Q: The target is a DUF6970 domain-containing protein from Flavobacteriia: MKTFSISCLCMAFLSGCAPRLSSGPKCLPDALTAFQTWCCASGAHLDKYSFQGQPVYLFEPGTCGADMPTYVLDQHCDTLGFLGGFAGFTQIQGIDFASNASFQGSIWKN

The starting binder is this nanobody: DVQLVESGGGLVQPGGSLRLSCAASGRTSSIITMGWFRQAPGKEREFIGAILGGTDITYYALSEKGRFTISRDNSKNTLYLQMNSLRPEDTAVYYCAAKAPDANNENSLKDYWGQGTLVTVSS

Folding the sequences together gives this model.
Amino acid sequence: MKTFSISCLCMAFLSGCAPRLSSGPKCLPDALTAFQTWCCASGAHLDKYSFQGQPVYLFEPGTCGADMPTYVLDQHCDTLGFLGGFAGFTQIQGIDFASNASFQGSIWKN
Amino acid sequence: DVQLVESGGGLVQPGGSLRLSCAASGRTSSIITMGWFRQAPGKEREFIGAILGGTDITYYALSEKGRFTISRDNSKNTLYLQMNSLRPEDTAVYYCAAKAPDANNENSLKDYWGQGTLVTVSS
């Protein structure tokens, strides 16, 4: 069995593929590390969206507890708001998120 | 089933503080999340914040940022709401709520509500 370094080939793509850590905001690795200390063991993920002309980062904690909200952070890792949760939030800064945001890519998942 | 009883409401002056309590009883081990809501006369019920079951993770409506703090004492099955810097606009009936599986329909979640406790912020 050969260890295929497809990850190395994706390193050239990885500047487009490394939305994880290498091309995102400098605060994002620390934010993700903090998130991993309390998110669910499975089903958690971090995704990038475009919202009102700005990148936003959605931290979905998974399904280990019903009504867990998705945390929406800006490019400075400041919390802009929440989606879902106990109250069923649908808006960020007074604007419907689903109809005004576009998915840009997955950064991390467990 | 799940029963919730709020206490600690009362009259307080603007700028004051108040701590509300919510005692949970019955099937408390099945509670998935607990939170606080409020309703002023003639208004829709408004979410304040919640704590995730099995964790100490809390989240709040952004309109309440920095003034309200939710905490829990698991040994007493009690949820707290600490309210600081109160304003007349905070006058409302405050409700504790819990979400748990319905005992009679195992694949359905049910919201359980306390009776409410009145908070009046007035000079």

A: All effects on binding are estimated from modeled structures and have not been tested experimentally.

Q: Numbering each chain sequentially, does isoleucine in place of the binder's Leu52, in CDR2, reduce its hold on the target?

A: No, the predicted hold becomes firmer, and this variant becomes the baseline. The starting nanobody has no reliable placement, whereas Ile52 rests against the target's Met68 and Pro69. Branching closer to the backbone may suit this nonpolar patch.

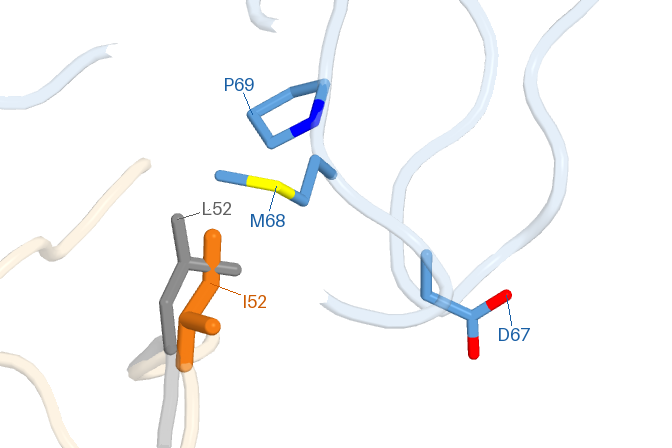
Isoleucine (orange) in place of Leu52 (gray), with target Asp67, Met68 and Pro69 (blue). These views use one predicted model apiece and draw its polar contacts as dashes; only those that persist from model to model count as bonds in the text.

Q: Briefly: phenylalanine in place of Tyr59, in CDR2, and binding?

A: It greatly impairs predicted binding, so tyrosine stays. Tyr59 lies against the target's Pro69, Phe82 and Gly85 and hydrogen-bonds to its Phe86 backbone. Phenylalanine keeps the ring, yet the binder's placement becomes uncertain, suggesting that the hydroxyl helps seat this baseline.

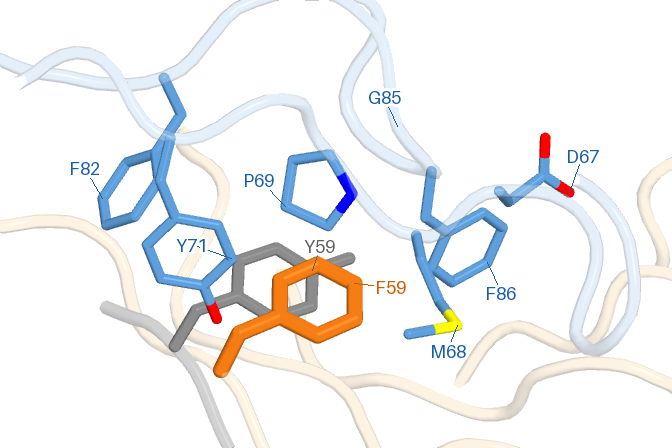
Phenylalanine in place of Tyr59, with target Pro69, Phe82, Gly85 and Phe86.

Q: Does valine in place of Thr33, in CDR1, compromise binding relative to the baseline?

A: Yes, it compromises modeled binding and is dropped. Thr33 touches the target's Phe86, and with valine no dependable binding arrangement emerges. Valine has a similar shape but trades a hydroxyl for a methyl, so polarity may matter, although that contact alone doesn't explain why.

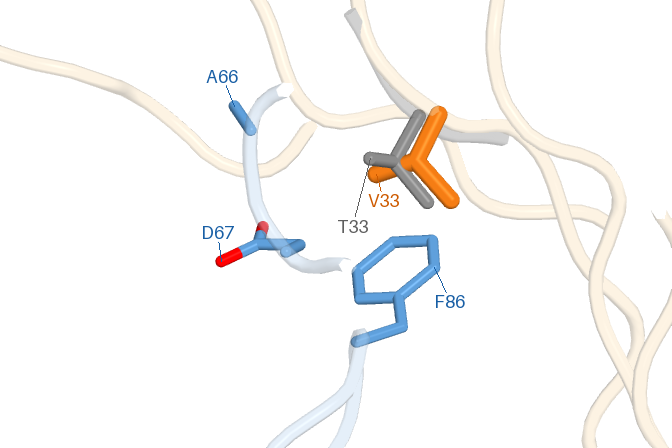
Valine in place of Thr33, with target Ala66, Asp67 and Phe86.

Q: Describe how the variant with phenylalanine in place of Ile57, in CDR2, and arginine in place of Lys99, in CDR3, binds compared with the baseline.

A: It is predicted to bind far more tightly, and both replacements carry forward. Phe57 keeps isoleucine's contact with Trp38, on a target helix, and also reaches the target's Pro69, which binder Ile52 gives up. Arg99, like lysine, lies against the target's Asp67 and Phe86, but adds a salt bridge to the former and a hydrogen bond to the latter's backbone.

The binder's Thr33 now touches and hydrogen-bonds to that same aspartate, and its Tyr59 bonds to the aspartate's backbone. Arginine's broad charged tip may organize this network while the new ring covers more nonpolar surface, but neither replacement can take the credit alone.

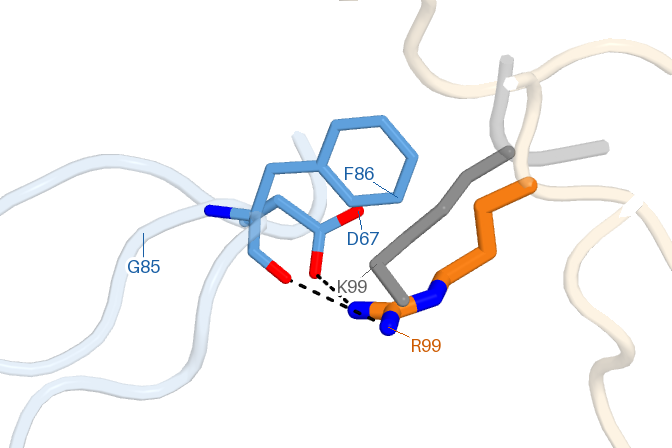
Arginine in place of Lys99, with target Asp67, Gly85 and Phe86.

Q: Does methionine in place of the binder's Arg99 loosen its hold?

A: Yes, the expected hold is greatly reduced, so arginine stays. Methionine is long and flexible but uncharged, unable to reproduce the salt bridge to target Asp67 or donate a side-chain hydrogen bond to target Phe86. That probably explains why the binder no longer docks convincingly.

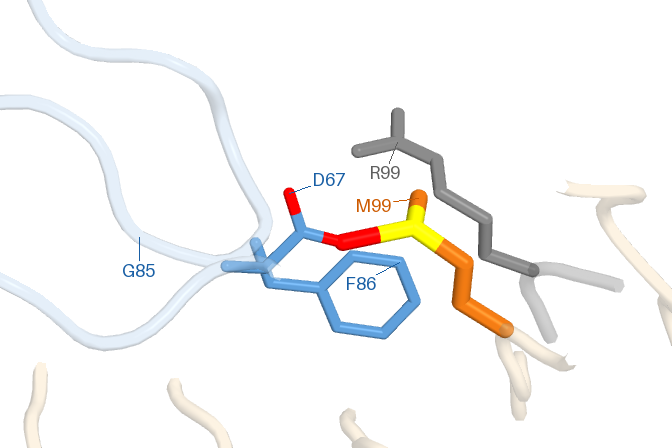
Methionine in place of Arg99, with target Asp67, Gly85 and Phe86.

Q: Briefly: valine in place of the binder's Tyr59?

A: It impairs computed binding and is not kept. Valine still meets the target's Pro69 and Phe82, but loses its Gly85 and the hydrogen bonds to its Asp67 and Phe86 backbones. Binder Phe57 also parts from target Pro69. A short nonpolar side chain seems to do only part of tyrosine's job.

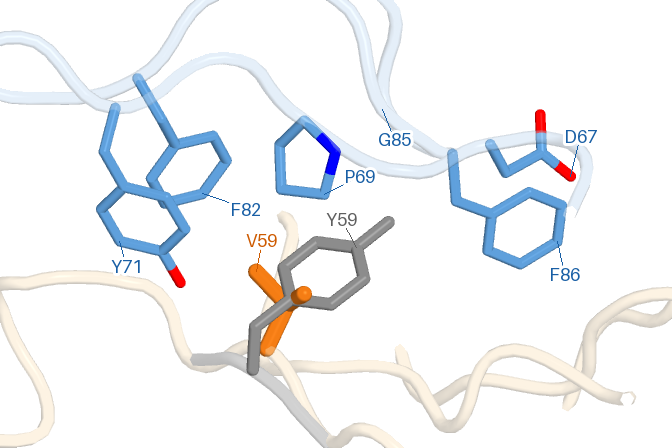
Valine in place of Tyr59, with target Asp67, Pro69, Phe82, Gly85 and Phe86.

Q: Does glycine in place of Asp56, in CDR2, compromise binding?

A: No, it is a predicted improvement and becomes the baseline. Neither residue makes lasting contact with the target, and binder Ile32 loses its contact with target Ala66, so the contacts don't explain the gain. Glycine might let the loop bend more easily, or removing a negative charge might help.

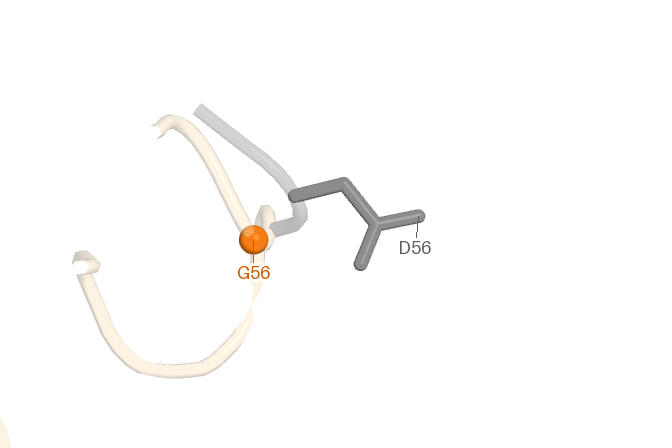
Glycine in place of Asp56, with no target residue near enough to draw.

Q: Describe how the variant with glycine in place of the binder's Arg99 compares.

A: It is modeled to bind far more weakly than the baseline, which stands. Removing the side chain takes away arginine's salt bridge, hydrogen bond and packing at the target's Asp67 and Phe86. No clear binding position remains, consistent with arginine acting as an anchor.

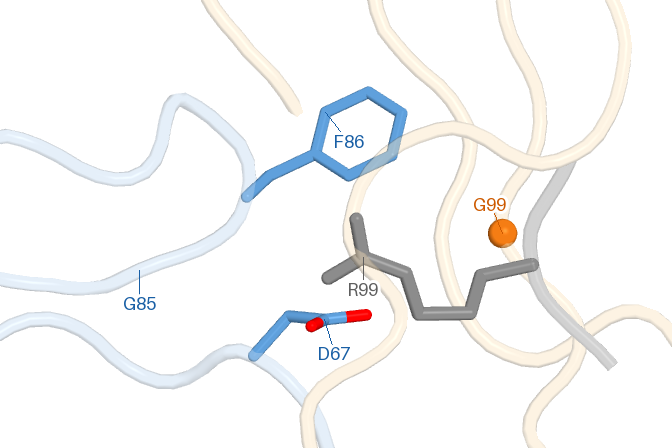
Glycine in place of Arg99, with target Asp67, Gly85 and Phe86.

Q: Does glycine in place of the binder's Thr33 reduce the hold?

A: Yes, the predicted hold drops sharply, so threonine remains. Threonine hydrogen-bonds to target Asp67 and fits against both it and Phe86, whereas glycine only grazes Phe86. Binder Phe47 also loses target Phe86, and binder Tyr59 loses its bond to the Asp67 backbone. New contacts, from binder Ile32 to target Ala66 and binder Phe57 to target Tyr71, apparently cannot compensate.

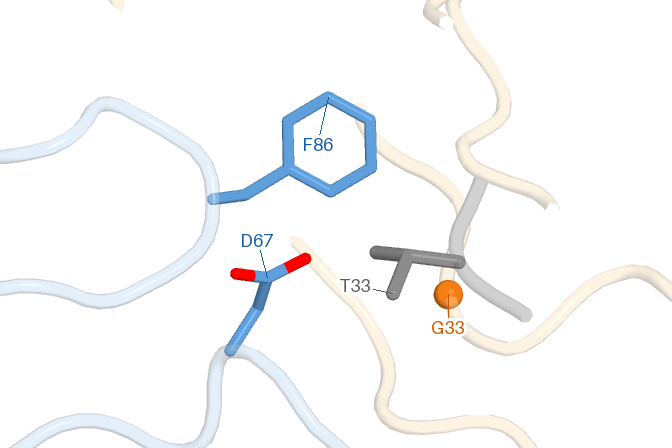
Glycine in place of Thr33, with target Asp67 and Phe86.

Q: Briefly: tryptophan in place of the binder's Arg99?

A: It severely impairs modeled binding and is discarded. The binder has no trustworthy placement. Tryptophan offers a large surface and a hydrogen-bond donor, but no charge to pair with target Asp67, so bulk seems a poor substitute for arginine's chemistry.

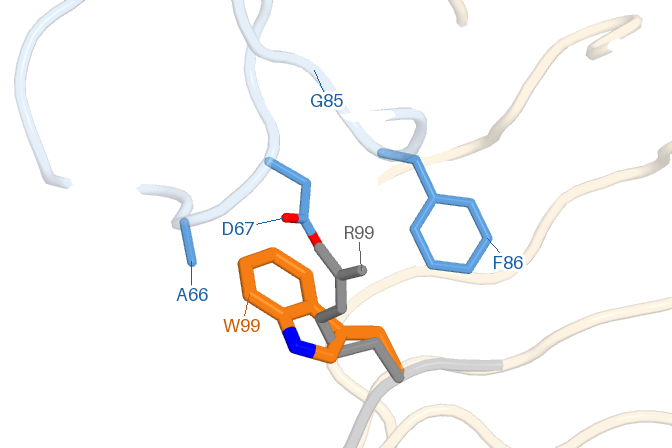
Tryptophan in place of Arg99, overlaid on the baseline's pose, with target Asp67 and Phe86.

Q: Does phenylalanine in place of Ala97, in CDR3, compromise binding?

A: Yes, predicted binding suffers greatly, and alanine stays. Both side chains touch target Phe86, but with the ring present, binder Arg99 loses its bond to that residue's backbone and binder Ile52 leaves target Asp67. Binder Ile32 and Phe57 pick up target Ala66 and Tyr71, respectively, suggesting that the extra bulk shifts the interface.

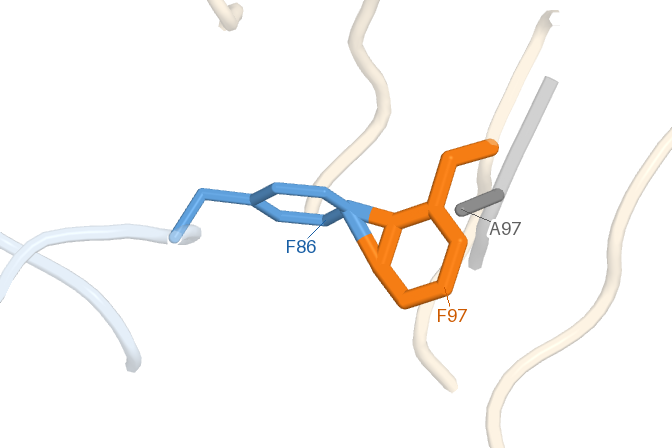
Phenylalanine in place of Ala97, with target Phe86.

Q: Describe binding with glycine in place of Ile32 and isoleucine in place of Gly35, both in CDR1.

A: It is expected to be far weaker than the baseline's, and neither replacement is kept. Ile32 only brushes the target's Ala66 and Asp67, as Gly35 does its Phe86, yet the variant cannot be placed reliably. A looser loop or crowding near Phe86 could be responsible, and this variant can't separate them.

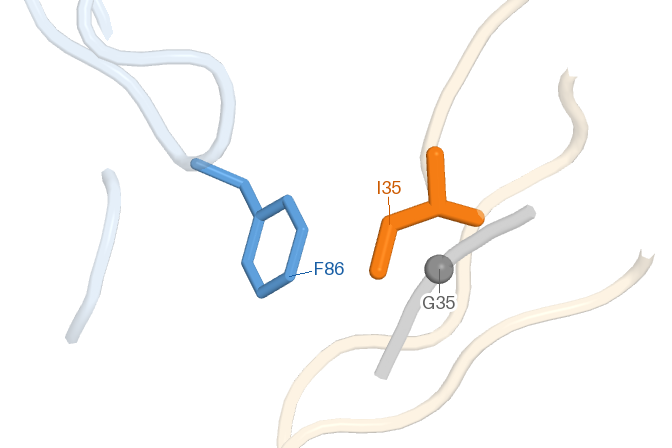
Isoleucine in place of Gly35, with target Phe86.

Q: Does glutamate in place of the binder's Tyr59 weaken the hold?

A: Yes, the computed hold is much weaker, so tyrosine stays. Glutamate preserves the contacts with target Pro69, Phe82 and Gly85 and the bond to the Phe86 backbone. It loses the bond to target Asp67's backbone, however, and binder Arg99 no longer nestles against that aspartate. A negative charge may be unwelcome on a nonpolar patch beside another acid.

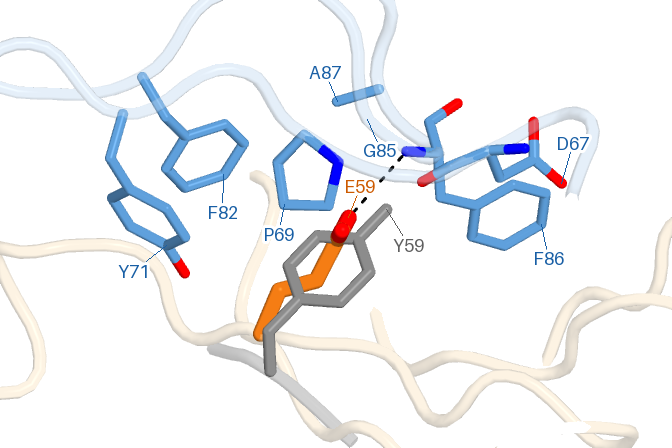
Glutamate in place of Tyr59, with target Asp67, Pro69, Phe82, Gly85 and Phe86.

Q: Briefly: arginine in place of the binder's Gly35?

A: It greatly impairs predicted binding, and the baseline stands. Glycine skims target Phe86, while arginine leaves the complex without a well-defined arrangement. There may be little room for a side chain here, which would also fit the variant containing Ile35.

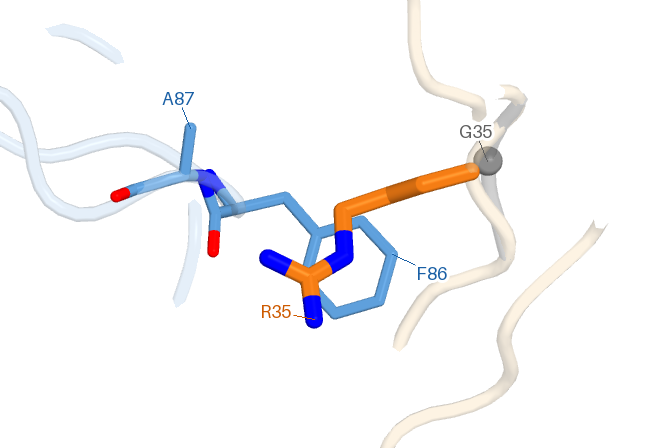
Arginine in place of Gly35, overlaid on the baseline's pose, with target Phe86 and Ala87.

Q: Does lysine in place of Asp111, in CDR3, compromise binding?

A: No, modeled binding improves, and lysine joins the baseline. Aspartate hardly reaches target Phe86, whereas lysine lies against it and hydrogen-bonds to its backbone, a bond that binder Arg99 gives up. The binder's framework Phe37 also gains contact with target Ala87. Lysine's greater length and its amino group, which can donate to a backbone carbonyl, probably suit this loop.

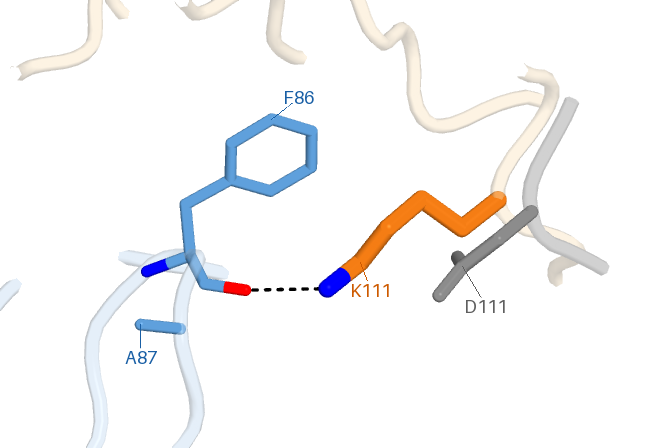
Lysine in place of Asp111, with target Phe86 and Ala87.

Q: Describe how the variant with isoleucine in place of the binder's Thr33 compares.

A: It is predicted to bind far more weakly than the baseline and is dropped. Isoleucine still touches target Asp67 and Phe86 but cannot make threonine's hydrogen bond to the aspartate. Binder Phe37 and Ile52 also lose target Ala87 and Asp67, respectively. Together with valine and glycine, this points to a need for a small side chain with a hydroxyl.

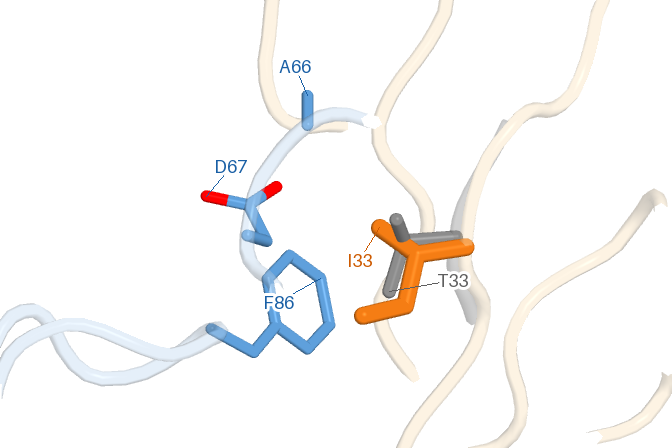
Isoleucine in place of Thr33, with target Ala66, Asp67 and Phe86.

Q: Which design comes out best overall?

A: The one carrying Ile52, Gly56, Phe57, Arg99 and Lys111, which has a confidently modeled interface and far better predicted binding than the start: DVQLVESGGGLVQPGGSLRLSCAASGRTSSIITMGWFRQAPGKEREFIGAIIGGTGFTYYALSEKGRFTISRDNSKNTLYLQMNSLRPEDTAVYYCAARAPDANNENSLKKYWGQGTLVTVSS

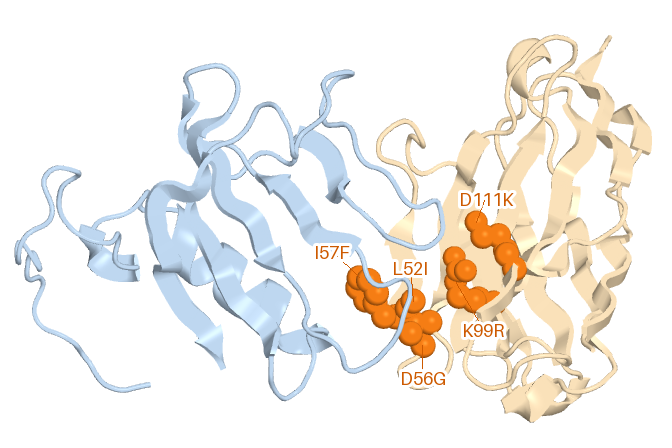
The final complex, with the target pale blue, the binder pale orange and side chains that differ from the start as orange spheres.

Q: What does this target want from a binder?

A: The predictions favor polar partners for the target's Asp67 and a close fit around its Phe86, both in loops. On the binder, that means a positive arginine at 99, threonine's hydroxyl at 33 and a long hydrogen-bond donor such as lysine at 111. Tyrosine at 59 links the backbones of both loops while covering target Pro69 and Phe82.

They also favor nonpolar support: binder Ile52 against target Met68, binder Phe57 against target Trp38 and Pro69, and the binder's Phe37, Phe47, Ala50 and Ala97 around target Phe86. Away from direct contact, glycine is preferred to aspartate at binder position 56.

They disfavor uncharged replacements at binder position 99, losing the hydroxyl at 33, exchanging Tyr59 for a purely nonpolar or acidic side chain, and adding bulk at 35 or 97.